Variants of a Small Helical Binder Against an XRE Family Transcriptional Regulator

The target is an XRE family transcriptional regulator from Pseudonocardiaceae; proteins of this family typically bind DNA through a helix-turn-helix domain. The binder is a single chain of 84 residues, mostly helical. Every verdict on binding given here is computed from a modelled interface, and the structures are models too; nothing has been measured.

Target sequence: MDQAVGEVAGVAGAAGGDPEDAVAEQVRRRRLALGLSNAELAGRAGISRAMLSKIEHRRTSCSLTTLARLAAALSVPTSALLGEVEPPHRAVFTPAGARASDGDRAPVDRLLGPAGGPRGGLEAHLVTLREAGQAGEVGRGRHAGHELLYVLEGAMVYGCEEARWTLRPGDALQLDGEGEHGPRELLEAPVRFLSILRRD

Starting binder sequence: SESGMVTIKELFEISREAEQLGYDEKSIRFLMILFIRERMDNSDKSDKEVAEELIKEAKEEAKKHPLYDYFYRLFVVEANRLAQ

Backbone model:
Amino acid sequence: MDQAVGEVAGVAGAAGGDPEDAVAEQVRRRRLALGLSNAELAGRAGISRAMLSKIEHRRTSCSLTTLARLAAALSVPTSALLGEVEPPHRAVFTPAGARASDGDRAPVDRLLGPAGGPRGGLEAHLVTLREAGQAGEVGRGRHAGHELLYVLEGAMVYGCEEARWTLRPGDALQLDGEGEHGPRELLEAPVRFLSILRRD
Amino acid sequence: SESGMVTIKELFEISREAEQLGYDEKSIRFLMILFIRERMDNSDKSDKEVAEELIKEAKEEAKKHPLYDYFYRLFVVEANRLAQ
Repeated sequence: MDQAVGEVAGVAGAAGGDPEDAVAEQVRRRRLALGLSNAELAGRAGISRAMLSKIEHRRTSCSLTTLARLAAALSVPTSALLGEVEPPHRAVFTPAGARASDGDRAPVDRLLGPAGGPRGGLEAHLVTLREAGQAGEVGRGRHAGHELLYVLEGAMVYGCEEARWTLRPGDALQLDGEGEHGPRELLEAPVRFLSILRRD
Repeated sequence: SESGMVTIKELFEISREAEQLGYDEKSIRFLMILFIRERMDNSDKSDKEVAEELIKEAKEEAKKHPLYDYFYRLFVVEANRLAQ
């Protein structure tokens, strides 16, 4: 097991701290990693050596145009200079954690990757309900966006507003999250299902 | 661009890249602040006039992509704040 397991929640990679401090640090760090002198980077970016020195020592803010020129000169996207976020990976691996065969130890709600951001993306959960009271722990009242459910095990009654469906393994339900929705009754425990949300 | 300055289109492209890479809203607002300050510093017009023009341009750019409405809303807030 050698995956980069920091991908869960904490890997959202939101840069902490002051973005101006991050710019100065990233420019300097990346320049040194490429073995470039101050004069060489300034030349590549089309700015004066004095301006680059001020930027690296946090004596001035740089314009967005200068930031973009520095990024190009360092062969990175402009956003890379906003702070340390893991380089873009097109995929996130989320290991199983506890063994799947340890059903008694499975959490009620297991996040299967990063949480969705405020502007969308997929957010996936594996839900395991063993007792009727646990349905409230899922926290699925109402939300902006759409949800797809897929049942893996057990049977339950699921509701959206006044509508009800009996869901069994292999059944799927797609719904508009604006309506109040959630499990209503466990018919054959344990119930396990995937919940996949796409927020608006 | 004609001036060599970053355009609104480029700003929104950089902002989308940052959002996709997991940078937070503070980082995206920072990009907008840098952009707006540059335009205000390079104009003979008042800060208020510049902000009004930029907001109109950002509104048109936001129509080009469904996800840009969020960037437009942040841009409007920052442009108005910096015009004070």

In the starting model, the binder lays its first two helices across target helices and loops. Binder F30 is the broadest nonpolar contact, covering target P19, E20, V23 and L82. Nearby, L31 also meets L82, while V6, L11, L34 and F35 gather around target L64. Polar contacts surround this core: E38 hydrogen-bonds to S63 and T65, E17 to S79, and E19 forms a salt bridge with R119. Y23 and K26 reach backbone groups of the target, Y23 at S79 and G83, K26 at G17. This design is the first running best.

The first variant carries A18F+K26G+L67A. A18 sits on helix 1, lightly touching target S79 and L82; K26, on helix 2, hydrogen-bonds to the backbone of G17 and rests on P19; L67, on helix 4, has no lasting contact. Introduce A18F+K26G+L67A and what you get is a large predicted decline in binding. The running best stays. The model gives no trustworthy placement for the new side chains, but glycine has no side chain to replace lysine's hydrogen bond, which probably contributes.

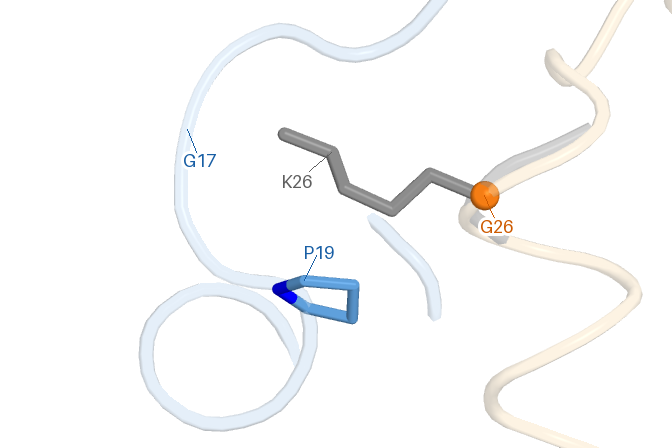
Close-up of K26G near target G17 and P19, with the old side chain in gray, the new one in orange and the target's residues in blue. The close-ups each come from a single predicted structure, whose polar contacts are dashed; a bond that most other predictions lack is treated as absent in the text.

The next variant combines D24K+Y70Q. D24, in the loop before helix 2, only grazes target A14, and Y70 on helix 4 has no steady partner. Relative to the running best, D24K+Y70Q makes the binder a roughly equivalent predicted binder of the target, and it is not carried forward. K24 now lies loosely near E86, Q70 still touches nothing steadily, and the binder shifts enough for E17 to lose its packing on S79. Neither original side chain had much contact to lose, which may be why so little changes.

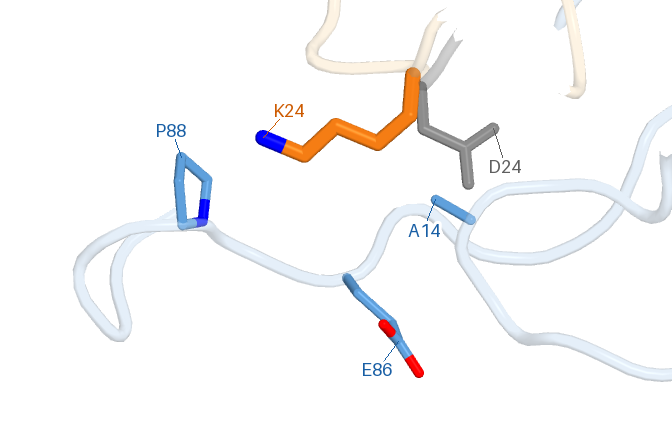
Close-up of D24K, with target A14, E86 and P88.

F30M+E38D alters two helix 2 residues: F30, spread over P19, E20, V23 and L82, and E38, which packs against S63 and hydrogen-bonds to S63 and T65, including the T65 backbone. If F30M+E38D is engineered into this binder, the target is predicted to find it a looser partner. The running best is kept. M30 retains only P19, while D38 keeps S63 packing and a hydrogen bond to T65 but loses the others. E17 also leaves S79. Aspartate has the same charge as glutamate but is shorter, which plausibly limits its reach.

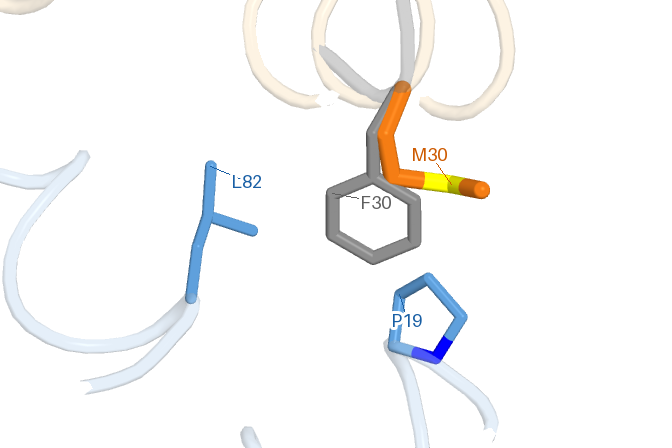
Close-up of F30M, with target P19 and L82.

M5K+F30L+L34D touches the same nonpolar region. M5 merely skims T65, F30 makes the broad contact already described, and L34 packs against L64. Introduce M5K+F30L+L34D and what you get is, by prediction, a large decline in binding, so the running best is unchanged. The model does not settle on a reliable arrangement, and new contacts cannot be read from it. A charged aspartate facing nonpolar L64 is a likely part of the problem, though the mutations were not separated.

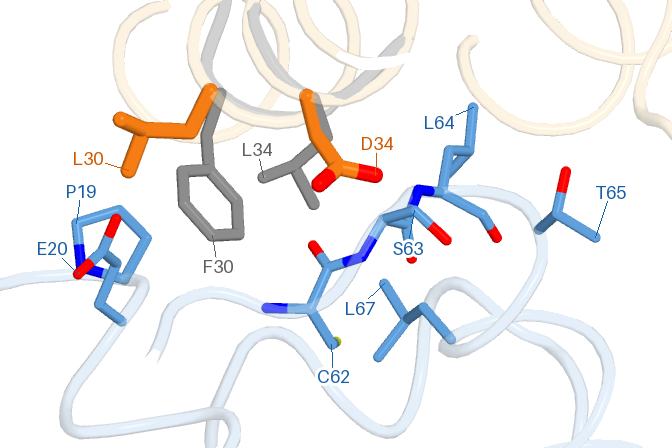
Close-up of F30L and L34D, with target P19, E20, C62, S63, L64, T65 and L67.

I14R+E17S+E19D changes one face of helix 1. I14 packs on T78, E17 packs on P77 and S79 while hydrogen-bonding to S79, and E19 holds R119 in a salt bridge. Relative to the running best, I14R+E17S+E19D makes the binder a poorer predicted binder of the target, and it is set aside. R14 gains a hydrogen bond to T78, but S17 is left with a faint touch on S79 and D19 with no steady contact. The lost salt bridge suggests that aspartate, though still acidic, is too short here.

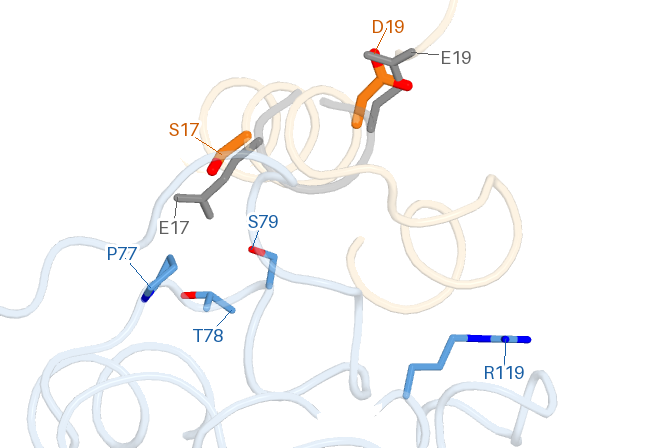
Close-up of E17S and E19D, with target P77, T78, S79 and R119.

F30L+F35Y+E38K returns to helix 2, where F30 spans its four target residues, F35 rests on L64, and E38 bonds to S63 and T65. If F30L+F35Y+E38K is engineered into this binder, the target is expected to find it a much looser partner. The running best remains. L30 keeps P19 and E20 but not V23 or L82; Y35 stays on L64; K38 keeps only its packing on S63. As the binder shifts, E17 loses S79, K26 loses its bond to G17, and binder R73 comes near target R199, a pairing of like charges. Leucine's smaller side chain probably explains the reduced coverage at position 30.

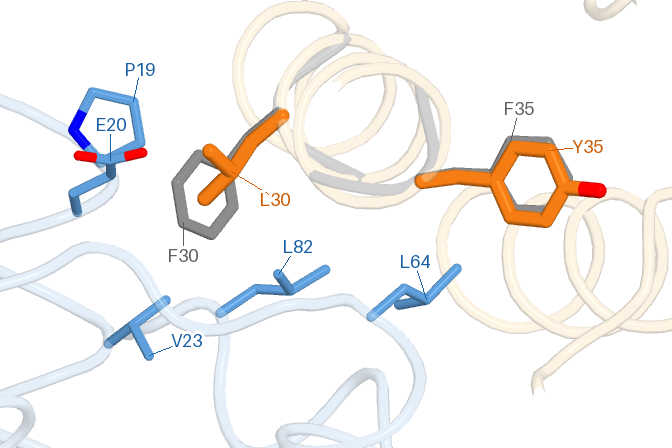
Close-up of F30L and F35Y, with target P19, E20, V23, L64 and L82.

Y23H+D24S works on the loop between helices 1 and 2. Y23 hydrogen-bonds to the backbone of S79 and G83 and packs on S79, L82, G83 and V85; D24 only brushes A14. Introduce Y23H+D24S and what you get is a predicted improvement in binding. This variant becomes the running best. H23 keeps the S79 backbone bond and its packing on L82 and V85 but gives up G83, S24 has no steady contact, and E38 loses its bond to S63 as the binder shifts. The contacts do not explain the gain.

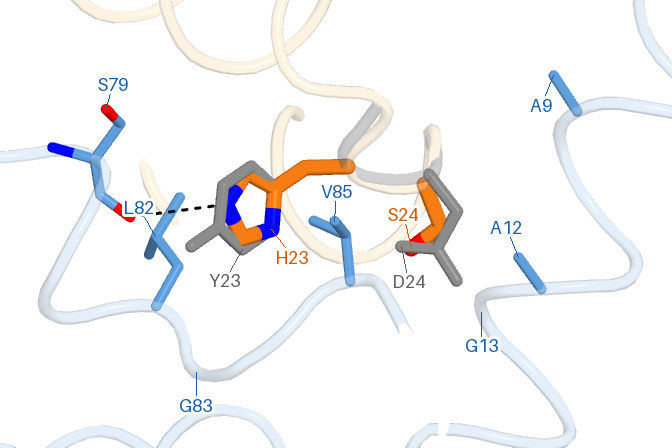
Close-up of Y23H and D24S, with target A9, A12, G13, S79, L82, G83 and V85.

S3E+R16L+L21S is built on that design. S3 and R16 have no steady target contact, and L21 lightly touches S79 and V85. Relative to the running best, S3E+R16L+L21S makes the binder a better predicted binder of the target, and it takes over as the running best. The new side chains touch no more than the old ones did. Elsewhere, E17 now packs on P77 and Y70 on G117, which may help, but no single mutation can be credited.

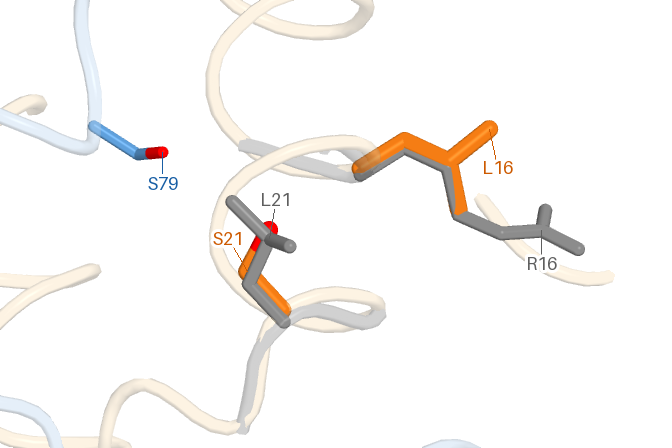
Close-up of R16L and L21S, with target S79.

V6R+L31A follows. V6 packs on L64 and T65 and hydrogen-bonds to T65 through its own backbone; L31 packs on L82. If V6R+L31A is engineered into this binder, the target is predicted to find it a looser partner, and the running best stands. R6 keeps all of V6's listed contacts, and A31 still meets L82. I14 gains L64, while H23 loses L82. Alanine's smaller nonpolar surface may matter, but the contacts offer only a thin explanation.

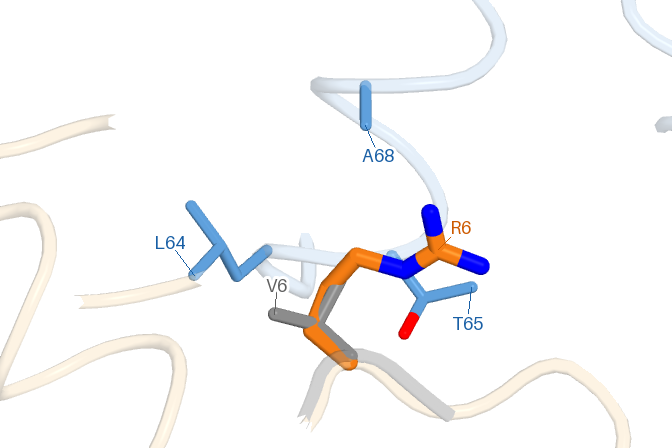
Close-up of V6R, with target L64, T65 and A68.

V6Q+E38T+Y70F changes V6 again, along with E38, which packs on S63 and hydrogen-bonds to T65 and its backbone, and Y70, now resting on G117 and P118. Introduce V6Q+E38T+Y70F and what you get is a steep predicted decline in binding; the running best does not change. Q6 keeps its packing but loses the backbone bond, T38 retains only S63, and F70 only P118. I14 gains L64 as E17 loses P77. Threonine is short and uncharged, a likely reason it fails to replace glutamate's bonds.

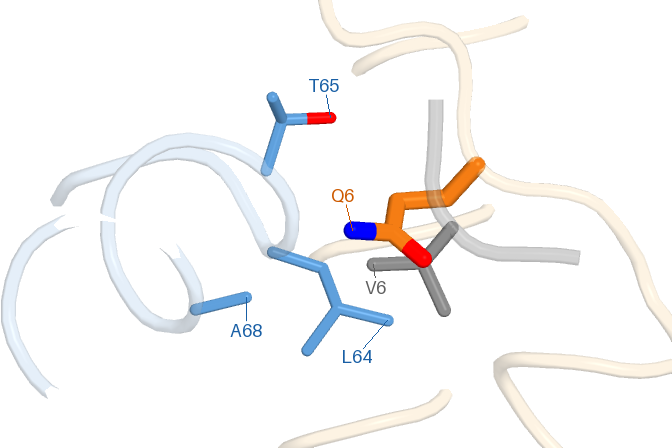
Close-up of V6Q, with target L64, T65 and A68.

I14L+A18V+F30W enlarges or reshapes nonpolar side chains: I14 on T78, A18 lightly against S79 and L82, and F30 across P19, E20, V23 and L82. Relative to the running best, I14L+A18V+F30W makes the binder a far poorer predicted binder of the target, and it is not adopted. Yet L14 still packs on T78, V18 packs more firmly on S79 and L82, and W30 keeps F30's contacts and adds L67. E17 trades P77 for S79, and E38 gains a bond to S63. The contacts do not account for the loss; added bulk that fits poorly is one possibility.

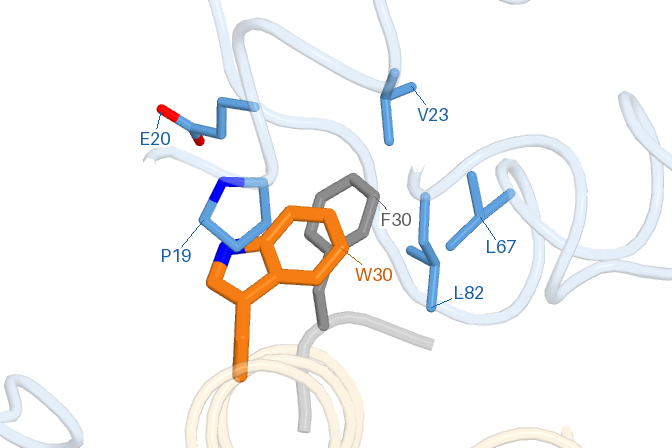
Close-up of F30W, with target P19, E20, V23, L67 and L82.

E25L+L34G+E38F alters three helix 2 residues: E25 on P114, L34 on L64, and E38 with its S63 packing and T65 bonds. If E25L+L34G+E38F is engineered into this binder, the target is predicted to find it a much looser partner. The running best holds. Again the modelled placement is too uncertain to read. Glycine leaves nothing to cover L64, and that probably hurts, although all three changes came together.

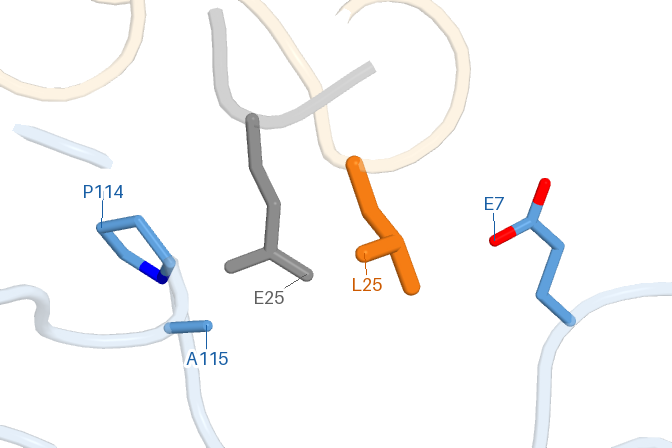
Close-up of E25L, with target E7, P114 and A115.

I8V+S46P affects two residues without steady target contact, I8 on helix 1 and S46 in a loop. Introduce I8V+S46P and what you get is essentially no predicted shift in binding, so the running best is retained. V8 and P46 also lack steady contacts, though L74 now packs on A115. Distance from the target fits the small effect.

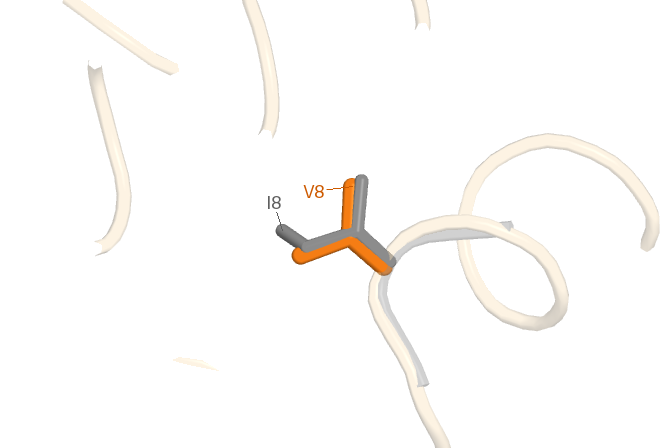
Close-up of I8V, with no target residue close enough to be drawn.

E17K+E19V revisits helix 1. E17 packs on P77 and hydrogen-bonds to S79, and E19 packs on P118 while pairing with R119. Relative to the running best, E17K+E19V makes the binder a poorer predicted binder of the target; it is not carried forward. K17 keeps P77 but not the S79 bond, and V19 has no steady contact. The binder shifts, bringing P66 onto A98 and moving Y70 from G117 to F93 and P95, while R73 moves away from R199. Uncharged valine cannot form a salt bridge with R119, a probable cost.

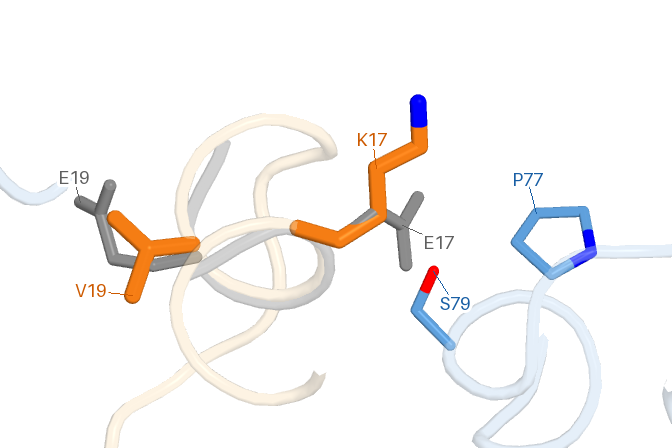
Close-up of E17K and E19V, with target P77 and S79.

G22Y+D69E pairs a loop residue, G22, lightly touching V85 and E86, with D69 on helix 4, which forms a salt bridge with R199. If G22Y+D69E is engineered into this binder, the target is expected to find it a nearly unchanged partner, and the running best is kept. Y22 packs on P88, but E69 has no steady contact. With the binder shifted, E17 bonds to the S79 backbone, Y70 leaves G117, and R73 is no longer close to R199. The new aromatic contact may offset the lost salt bridge.

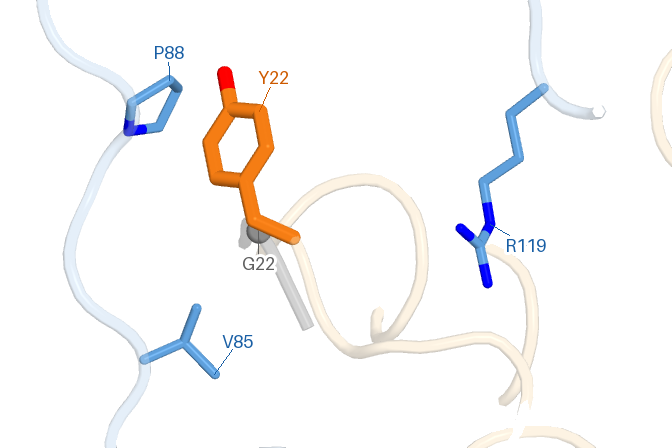
Close-up of G22Y, with target V85, P88 and R119.

The overall best is therefore the starting design with Y23H+D24S and then S3E+R16L+L21S, predicted to bind better than the start.

Final binder sequence: SEEGMVTIKELFEISLEAEQSGHSEKSIRFLMILFIRERMDNSDKSDKEVAEELIKEAKEEAKKHPLYDYFYRLFVVEANRLAQ

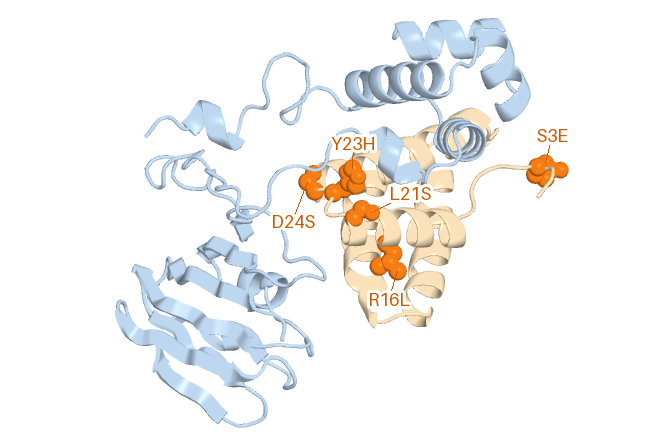
The whole final complex, with the target in pale blue, the binder in pale orange and the side chains that differ from the start as orange spheres.

Taken together, the predictions favor a nonpolar core on helix 2 with acidic side chains around it. Position 30 appears to want phenylalanine over P19, E20, V23 and L82: every variant with methionine, leucine or tryptophan there is predicted to be worse, though always alongside other mutations. Leucine suits position 34 against L64, where aspartate and glycine both appear in strongly weakened variants. Position 38 favors glutamate, long and acidic, near S63 and T65; aspartate, lysine, threonine and phenylalanine all come with losses. Glutamates at 17 and 19 suit S79 and R119, and shortening them or removing their charge is best avoided. More tentatively, the predictions support keeping valine at 6, isoleucine at 14, a small alanine at 18, lysine at 26 and leucine at 31. Histidine at 23 belongs to an improved pair, but its own share is unknown. Positions 8, 22, 46 and 69 seem more tolerant in the combinations tried. Extra contacts alone are a poor guide: the tryptophan variant gains some and is still predicted to bind far worse.